Student: A lone arginine stands out among the acidic and uncharged residues of this mostly helical site. The target is a WXG100 family type VII secretion target from Nocardia terpenica, and the binder is a nanobody.

The target sequence is: MSDDTSPPDIGGSEAGSRFRTVRLELFEVDGAGREVMTVATAVRKQLVQAETMVSALVAEWREPAAADFESEWDAIYRHGLACVQGLHTLGELLRSVAGAFDEADAEAAAALRGTSRRTPDPDLSENPQ

The starting nanobody is: QVQLVESGGGLVQAGGSLRLSCAASGSFGEIADEGWYRQAPGKERELVAAISSIGRLRYADSVKGRFTISRDNAKNTVYLQMNSLKPEDTAVYYCNFRIYLDPNRPSDTQDYWGKGTPVTVSS

Backbone model:
């Protein structure tokens, strides 16, 4: 990533250091959001794979207990997918909060310097596939 | 609580087709499984086809490629399309609905059965 060299801090290095610290924390929050969404995608894939194995099992399982197992698994599977959706929503929320806060911080910083030439970091708008 | 109404049975010549329907009515929880079973005279009742709440399909080996189970969730109705019928398919066909009694306890289920609809396939 290209280095964004800022002009010297008006209030000394303390104000500039706090600005950079907050920006790093927001970047990490956005990163955590992306990681949570990645985990949700991986867990969904594993749930689908497990369902495929259960389907193969019950196709050959002729004992009466197969129906009991099948109905219990189906409920667990639906609840697992709901949990995965919750994780995905959490990741989206983290990225949205980081994006909104970063915009407010950039506006405050621009007001202190009297200029504003850049929009917030575009990485905050990136969506996983 | 649950009433099952079967229809579509009857007499048909070998090679013919029939479509069975079973509609569930009444007050009940979420459907866990829907299916068709059959019992020929002097034989045990056997699974013909079933569809689970997540859409998983099961068929008896003897009907694969000839029978198709389907459902209409809006009408709480399960269907069995029976093609290329053989005399060996002659039986009383029963629909089955398995219902979750408690959404927090998936092992707590109840099976409901239709009264049966006769199917006779003549040579």
């Amino acid at each position: 990533m290209s280095d964004d060299t800022s002009p010297p801090d008006i209030g000394g290095s303390e104000a500039g250091s706090r600005f950079r610290t907050v920006r790093l924390e927001l970047f990490e929050v956005d990163g955590a959001g992306r990681e949570v969404m990645t985990v949700a995608t991986a867990v969904r894939k594993q749930l689908v794979q497990a369902e495929t194995m259960v389907s193969a099992l019950v196709a050959e399982w002729r004992e009466p207990a197969a129906a009991d197992f099948e109905s219990e698994w189906d409920a667990i599977y639906r609840h697992g997918l709901a949990c995965v959706q919750g994780l995905h929503t959490l990741g989206e929320l983290l990225r949205s909060v980081a994006g909104a806060f970063d915009e407010a911080d950039a506006e405050a910083a621009a007001a202190l310097r009297g200029t504003s030439r850049r929009t917030p970091d575009p990485d905050l708008s990136e969506n996983p596939q | 609580q649950v009433q099952l109404v079967e229809s579509g049975g009857g007499l048909v010549q070998a090679g013919g087709s029939l479509r069975l329907s079973c509609a569930a009515s009444g007050s009940f929880g979420e459907i866990a499984d829907e299916g068709w079973y059959r019992q020929a005279p002097g034989k045990e009742r056997e699974l013909v086809a079933a569809i689970s709440s997540i859409g998983r399909l099961r068929y008896a080996d003897s009907v694969k490629g000839r029978f198709t189970i389907s459902r209409d969730n809006a009408k709480n109705t399960v269907y069995l399309q029976m093609n290329s019928l053989k005399p060996e398919d002659t039986a009383v066909y029963y629909c089955n609905f398995r219902i979750y009694l408690d959404p927090n306890r998936p092992s707590d289920t109840q099976d409901y059965w239709g009264k049966g609809t006769p199917v006779t396939v003549s040579s």

How do they meet?

Tutor: All structures and binding outcomes here are computed estimates, and none has been measured. Numbering runs sequentially along each chain, without an antibody scheme. That arginine is target Arg78, which forms a salt bridge with Glu30 in the binder's CDR1 loop. CDR2 lies by target Glu51, Glu70 and Asp74, while CDR3 meets the helix from Ala67 to Ala75. Each variant is built on the running best, initially this starting design.

Student: What does p.Arg58Lys do in CDR2?

Tutor: Predicted affinity is about the same, so the running best stays. Lysine keeps the positive charge and the salt bridge that arginine makes with target Glu70. It adds a hydrogen bond to the backbone of target Val58, without evident benefit.

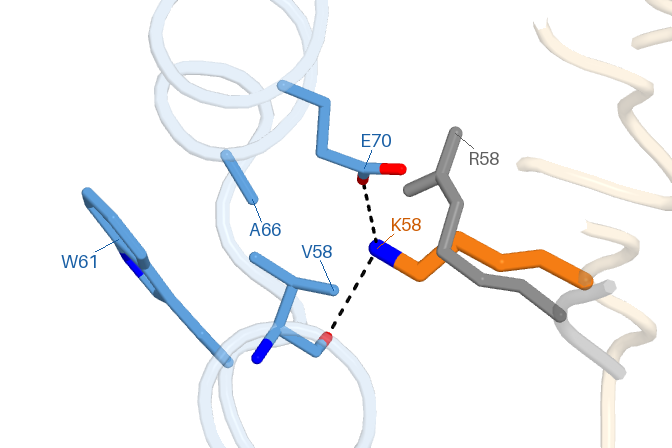
Binder p.Arg58Lys is shown with the old side chain gray, the new one orange, and target Val58, Trp61, Ala66 and Glu70 blue. These views use one predicted model apiece and draw its polar contacts as dashes; some don't hold up in repeat predictions, and the text doesn't count them.

Student: What about p.Glu30Ile, p.Arg58Pro and p.Pro106Ile, one in each CDR?

Tutor: That variant underperforms in silico and is dropped. It gives up the charges that pair with target Arg78 and Glu70, along with the proline resting on target Glu72 and Ala75. The model cannot place it reliably, so its contacts are unknown, and no single substitution can be blamed.

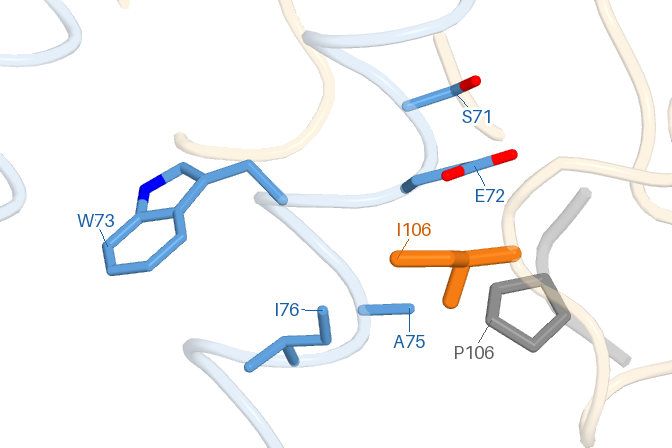
Binder p.Pro106Ile is overlaid on the earlier pose, near target Ser71, Glu72 and Ala75.

Student: And p.Ser52Asp, p.Arg56Ser and p.Tyr59Pro, all in CDR2?

Tutor: Predicted affinity decreases, and none is kept. Binder Ser52 originally hydrogen-bonds to target Asp74, Arg56 forms salt bridges with target Glu51, Glu70 and Asp74, and Tyr59 has no consistent partner. The new arrangement is uncertain, but making this loop more negative plausibly suits those acids poorly.

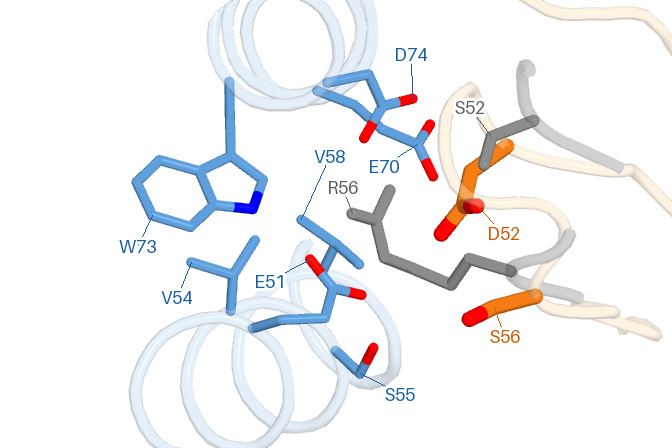
Binder p.Arg56Ser and p.Ser52Asp are overlaid on the earlier pose, near target Glu51, Ser55, Glu70 and Asp74.

Student: How does p.Ser52Arg fare alone?

Tutor: It is less likely to bind, by the model, so serine stays. A positive charge might seem a good replacement for the hydrogen bond to target Asp74, yet no dependable pose emerges. Arginine may simply be too large here.

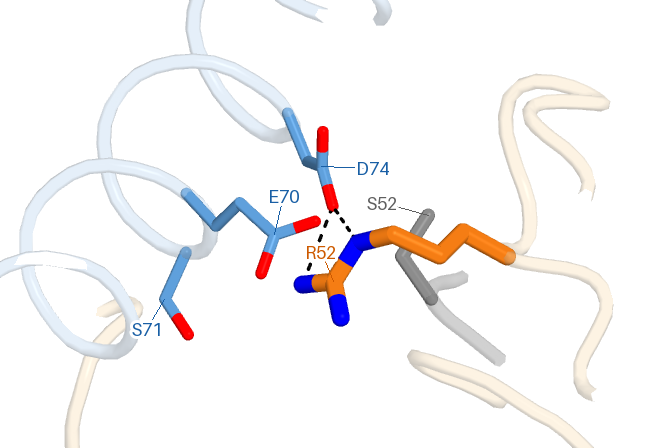
Binder p.Ser52Arg appears with target Glu70, Ser71 and Asp74.

Student: What happens with p.Ser53Arg and p.Tyr59Met in CDR2, plus p.Tyr100Met in CDR3?

Tutor: The prediction is roughly level, and the starting design remains the running best. There, binder Ser53 hydrogen-bonds to target Arg78, and Tyr100 lies against target Ser71 and Ala75. The variant's placement is unresolved, so contacts cannot explain why the combination is tolerated.

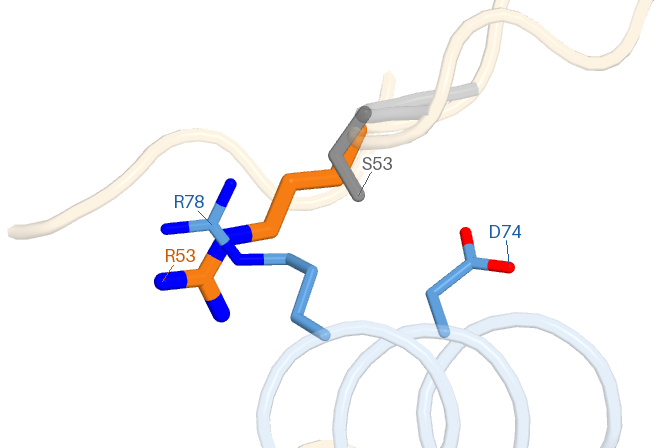
Binder p.Ser53Arg appears with target Asp74 and Arg78.

Student: And p.Ser53Leu by itself?

Tutor: Predicted affinity increases, making this the running best. Leucine trades serine's hydrogen bond for packing against target Asp74 and Arg78. Nearby, binder Ile54 loses contact with Arg78, and Arg56 gains contact with target Val58. Charged side chains have carbon stems, and covering them may be worth more than an exposed hydrogen bond.

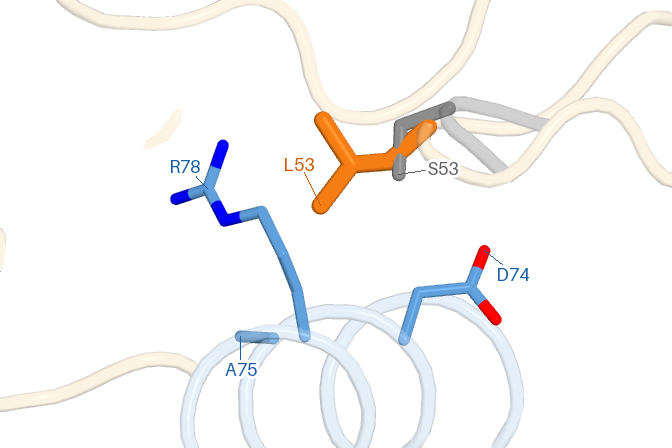
Binder p.Ser53Leu is shown beside target Asp74, Ala75 and Arg78.

Student: With Leu53 in place, what does p.Asp33Arg do in CDR1?

Tutor: It brings a large predicted gain and is carried forward. The aspartate sits close to target Glu70, negative against negative. Arginine instead forms salt bridges with target Glu63 and Glu70 and leans on Ala67, so replacing repulsion with attraction is the likely reason.

The surroundings adjust too. Binder framework Leu47 meets target Glu63, and the Leu53 backbone hydrogen-bonds to target Asp74. Binder Arg58 leaves Glu70 and bonds to the backbone of target Val58. Binder Arg56 loses its contact with Val58, and binder Asp61 its salt bridge with target Arg62.

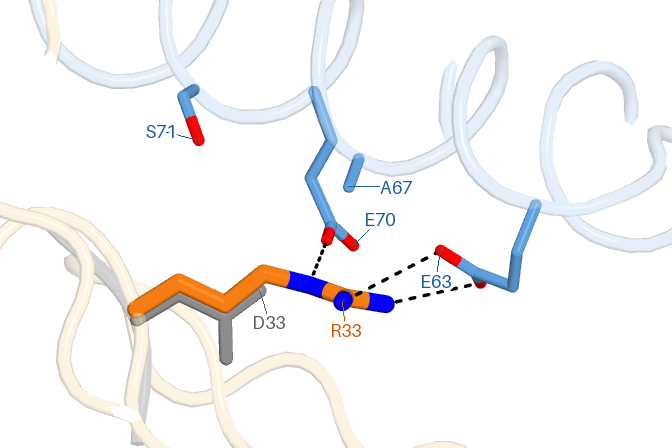
Binder p.Asp33Arg is shown with target Glu63, Ala67, Glu70 and Ser71.

Student: What about p.Ser52Asp without other substitutions?

Tutor: Predicted affinity decreases sharply, and it is rejected. Serine touches target Glu70 and hydrogen-bonds to Asp74. The variant has no trustworthy pose, but aspartate would bring extra bulk and a negative charge beside both acids.

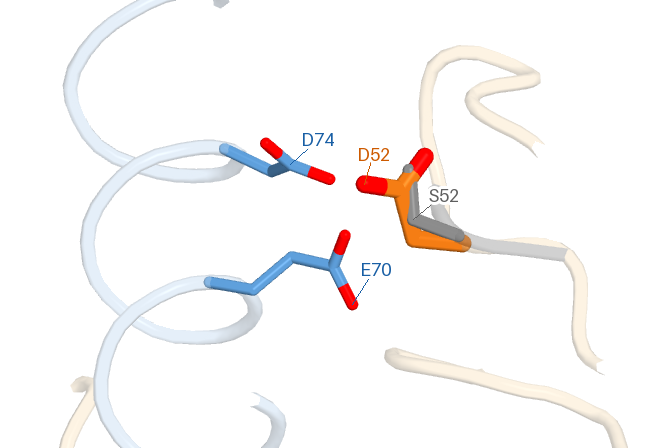
Binder p.Ser52Asp is overlaid on the earlier pose, beside target Glu70 and Asp74.

Student: How does p.Gln110Arg in CDR3 compare?

Tutor: It performs about equally in silico and is not kept. Neither side chain holds a lasting contact with the target, which suggests that added positive charge needs a partner within reach.

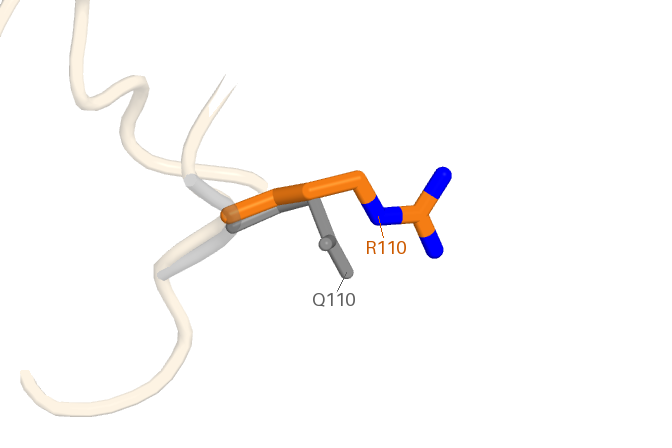
Binder p.Gln110Arg is shown with no target residue close enough to draw.

Student: Suppose p.Leu53Ser comes with p.Arg98Lys and p.Tyr100Ser?

Tutor: That is a large predicted loss, so the running best stands. Binder Ser53 regains its hydrogen bond to target Arg78 but loses leucine's contacts with Asp74. In CDR3, Lys98 keeps the salt bridge to target Asp68 without arginine's packing against Ala67, and Ser100 loses tyrosine's hold on target Ser71 and Ala75. Binder Ile54 returns to Arg78, and Pro106 swaps target Glu72 for His79. Thinner packing may be responsible, though this variant cannot apportion the cost.

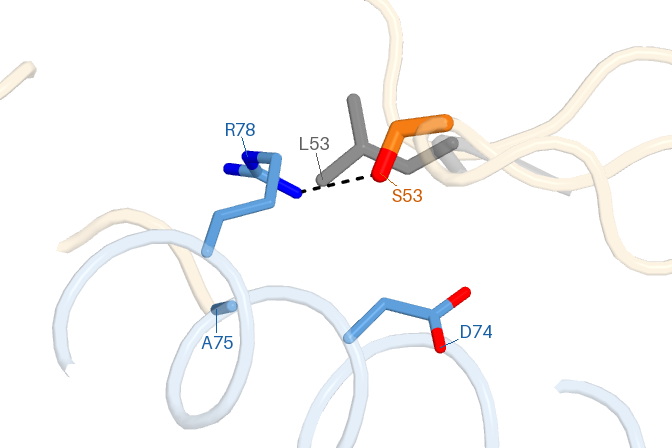
Binder p.Leu53Ser appears beside target Asp74, Ala75 and Arg78.

Student: And p.Asp108Leu in CDR3?

Tutor: Predicted affinity hardly moves, and the running best is unchanged. Neither residue steadily engages the target, so removing this negative charge apparently relieves little repulsion.

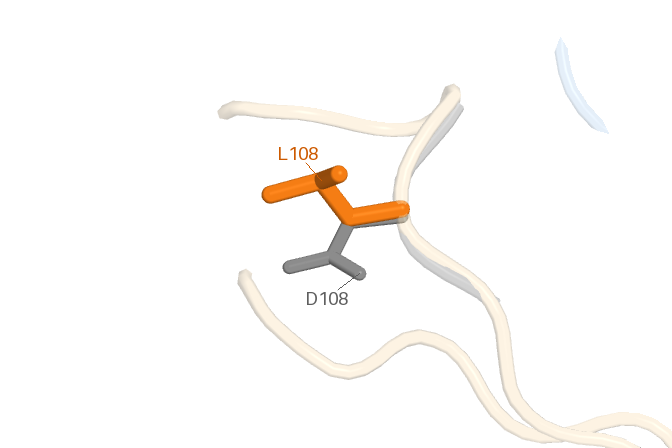
Binder p.Asp108Leu is shown with no target residue near enough to include.

Student: What if p.Arg58Lys, p.Ser107Arg and p.Asp108Leu come together?

Tutor: The combination outperforms in silico and becomes the running best. Binder Lys58 keeps arginine's current contacts, a salt bridge with target Glu63 and hydrogen bonds to the Val58 and Trp61 backbones, and also rests against Ala59. In CDR3, Ser107 only grazes target Glu72, whereas Arg107 lies against it and forms a salt bridge. Leu108 finds no regular partner. Packing against target Glu70 passes from binder Ser52 and Arg56 to Arg33.

Crediting Arg107 is tempting, since the others are each neutral alone. However, that lysine comparison comes from the starting design, where its partners differ, so the credit stays with the set.

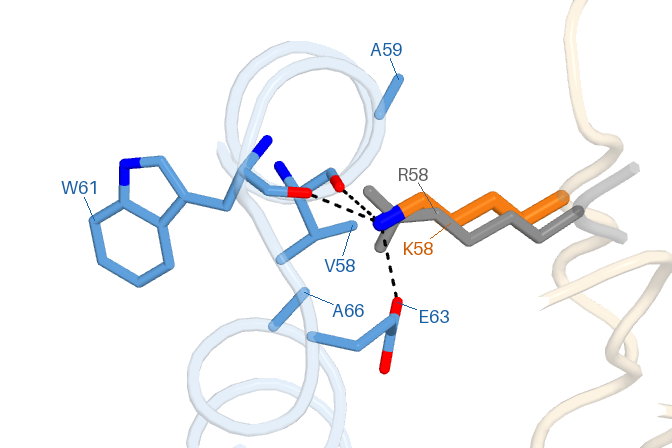
Binder p.Arg58Lys is shown with target Val58, Ala59, Trp61 and Glu63.

Student: How about p.Ser52Tyr, p.Arg56Ser and p.Lys58His?

Tutor: By the model, that variant is far less likely to bind, and it is discarded. A bulky ring replaces the serine bonded to target Asp74, and CDR2 loses basic side chains that reach target Glu51, Glu63, Glu70 and Asp74. Histidine, being mostly uncharged, is probably a poor stand-in for lysine. With no reliable pose, the individual effects remain unclear.

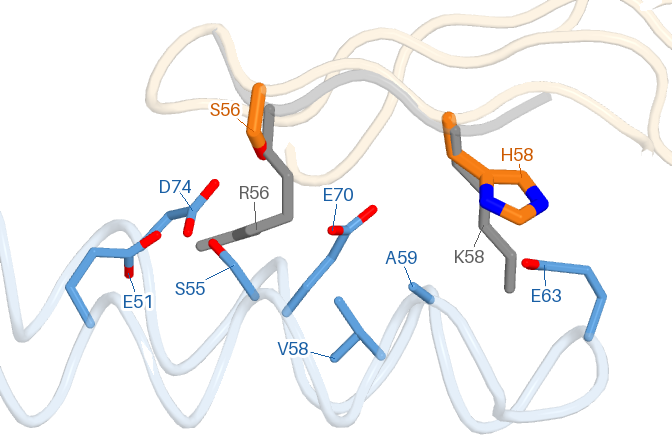
Binder p.Arg56Ser and p.Lys58His are overlaid on the earlier pose, near target Glu51, Val58, Glu63, Glu70 and Asp74.

Student: What does p.Tyr100Ser do alone?

Tutor: It underperforms heavily in silico, so tyrosine stays. Tyrosine covers target Ser71 and Ala75 and hydrogen-bonds to the Ser71 backbone. Serine maintains none of this, and a new bond from binder Arg98 to the target Ala67 backbone does not compensate. Since methionine is tolerated in an earlier combination, bulk may matter more than the ring itself.

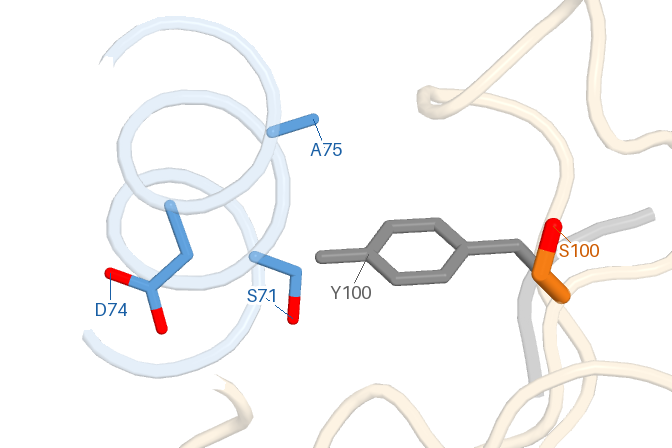
Binder p.Tyr100Ser appears with target Ser71, Asp74 and Ala75.

Student: And p.Arg56Asn?

Tutor: The predicted loss is large, and arginine is retained. It bridges target Glu51, Glu70 and Asp74 while touching and hydrogen-bonding to Ser55. The variant cannot be positioned with confidence, but short, neutral asparagine seems unable to span that acidic cluster.

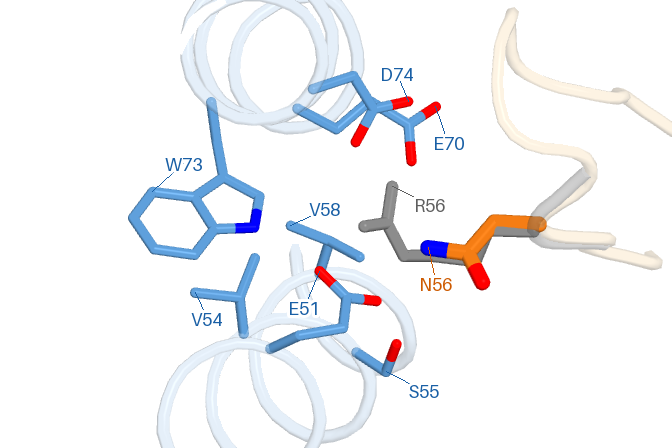
Binder p.Arg56Asn is overlaid on the earlier pose, near target Glu51, Ser55, Glu70 and Asp74.

Student: What comes of p.Arg107Gly?

Tutor: Predicted affinity is essentially unchanged, and the running best keeps Arg107. Glycine loses the salt bridge and packing with target Glu72, leaving only a glancing touch. Those contacts therefore seem dispensable, which weakens the case that Arg107 alone explains the earlier gain.

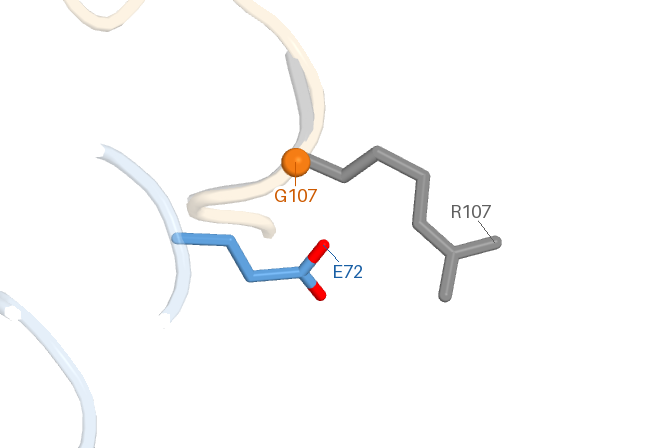
Binder p.Arg107Gly is shown beside target Glu72.

Student: How does p.Ser52Asp behave on this running best?

Tutor: Again predicted affinity decreases steeply, and serine stays. The hydroxyl that bonds to target Asp74 is gone, and the model settles on no convincing arrangement. A larger, acidic residue appears just as unsuitable in this setting.

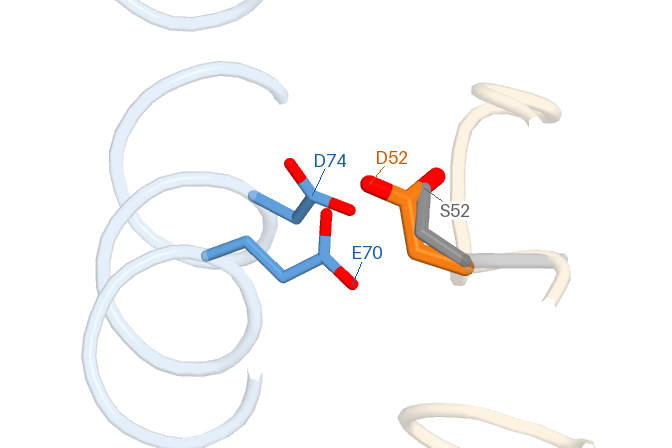
Binder p.Ser52Asp is superimposed on the earlier pose, with target Glu70 and Asp74.

Student: Which design comes out best overall?

Tutor: The one carrying p.Asp33Arg, p.Ser53Leu, p.Arg58Lys, p.Ser107Arg and p.Asp108Leu. It far outperforms the start in silico, with moderate confidence in its predicted interface.

Its sequence is: QVQLVESGGGLVQAGGSLRLSCAASGSFGEIAREGWYRQAPGKERELVAAISLIGRLKYADSVKGRFTISRDNAKNTVYLQMNSLKPEDTAVYYCNFRIYLDPNRPRLTQDYWGKGTPVTVSS

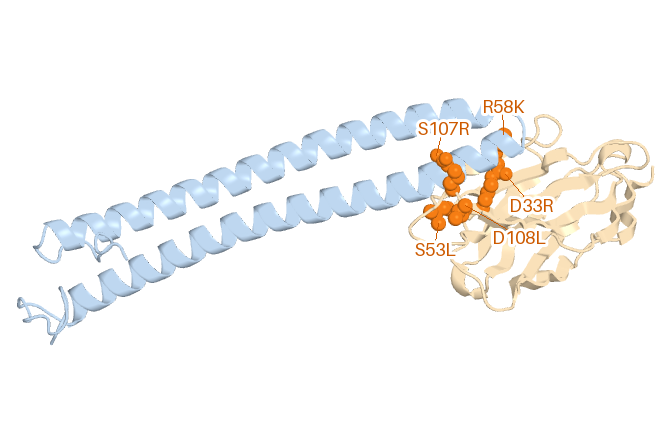
The whole final complex shows the target in pale blue and the binder in pale orange, with side chains that differ from the start as orange spheres.

Student: So what does this target want from a binder?

Tutor: The predictions favor long, positive side chains placed directly against its acids, above all binder Arg33 facing target Glu63 and Glu70, and binder Arg56 facing Glu51, Glu70 and Asp74. They also favor a small serine at binder position 52 beside target Asp74, leucine at 53 against Asp74 and Arg78, and a large residue such as tyrosine at 100 over Ser71 and Ala75. Lysine or arginine suits position 58. Binder Glu30, Leu47, Ile54, Arg98 and Pro106 add modelled contacts, though no variant isolates their worth.

The predictions argue against an acid at binder position 33 or 52, bulk at 52, and short side chains at 56 or 100. Charge changes at 107, 108 or 110 do little alone, so where a charge sits appears to matter more than the binder's total charge.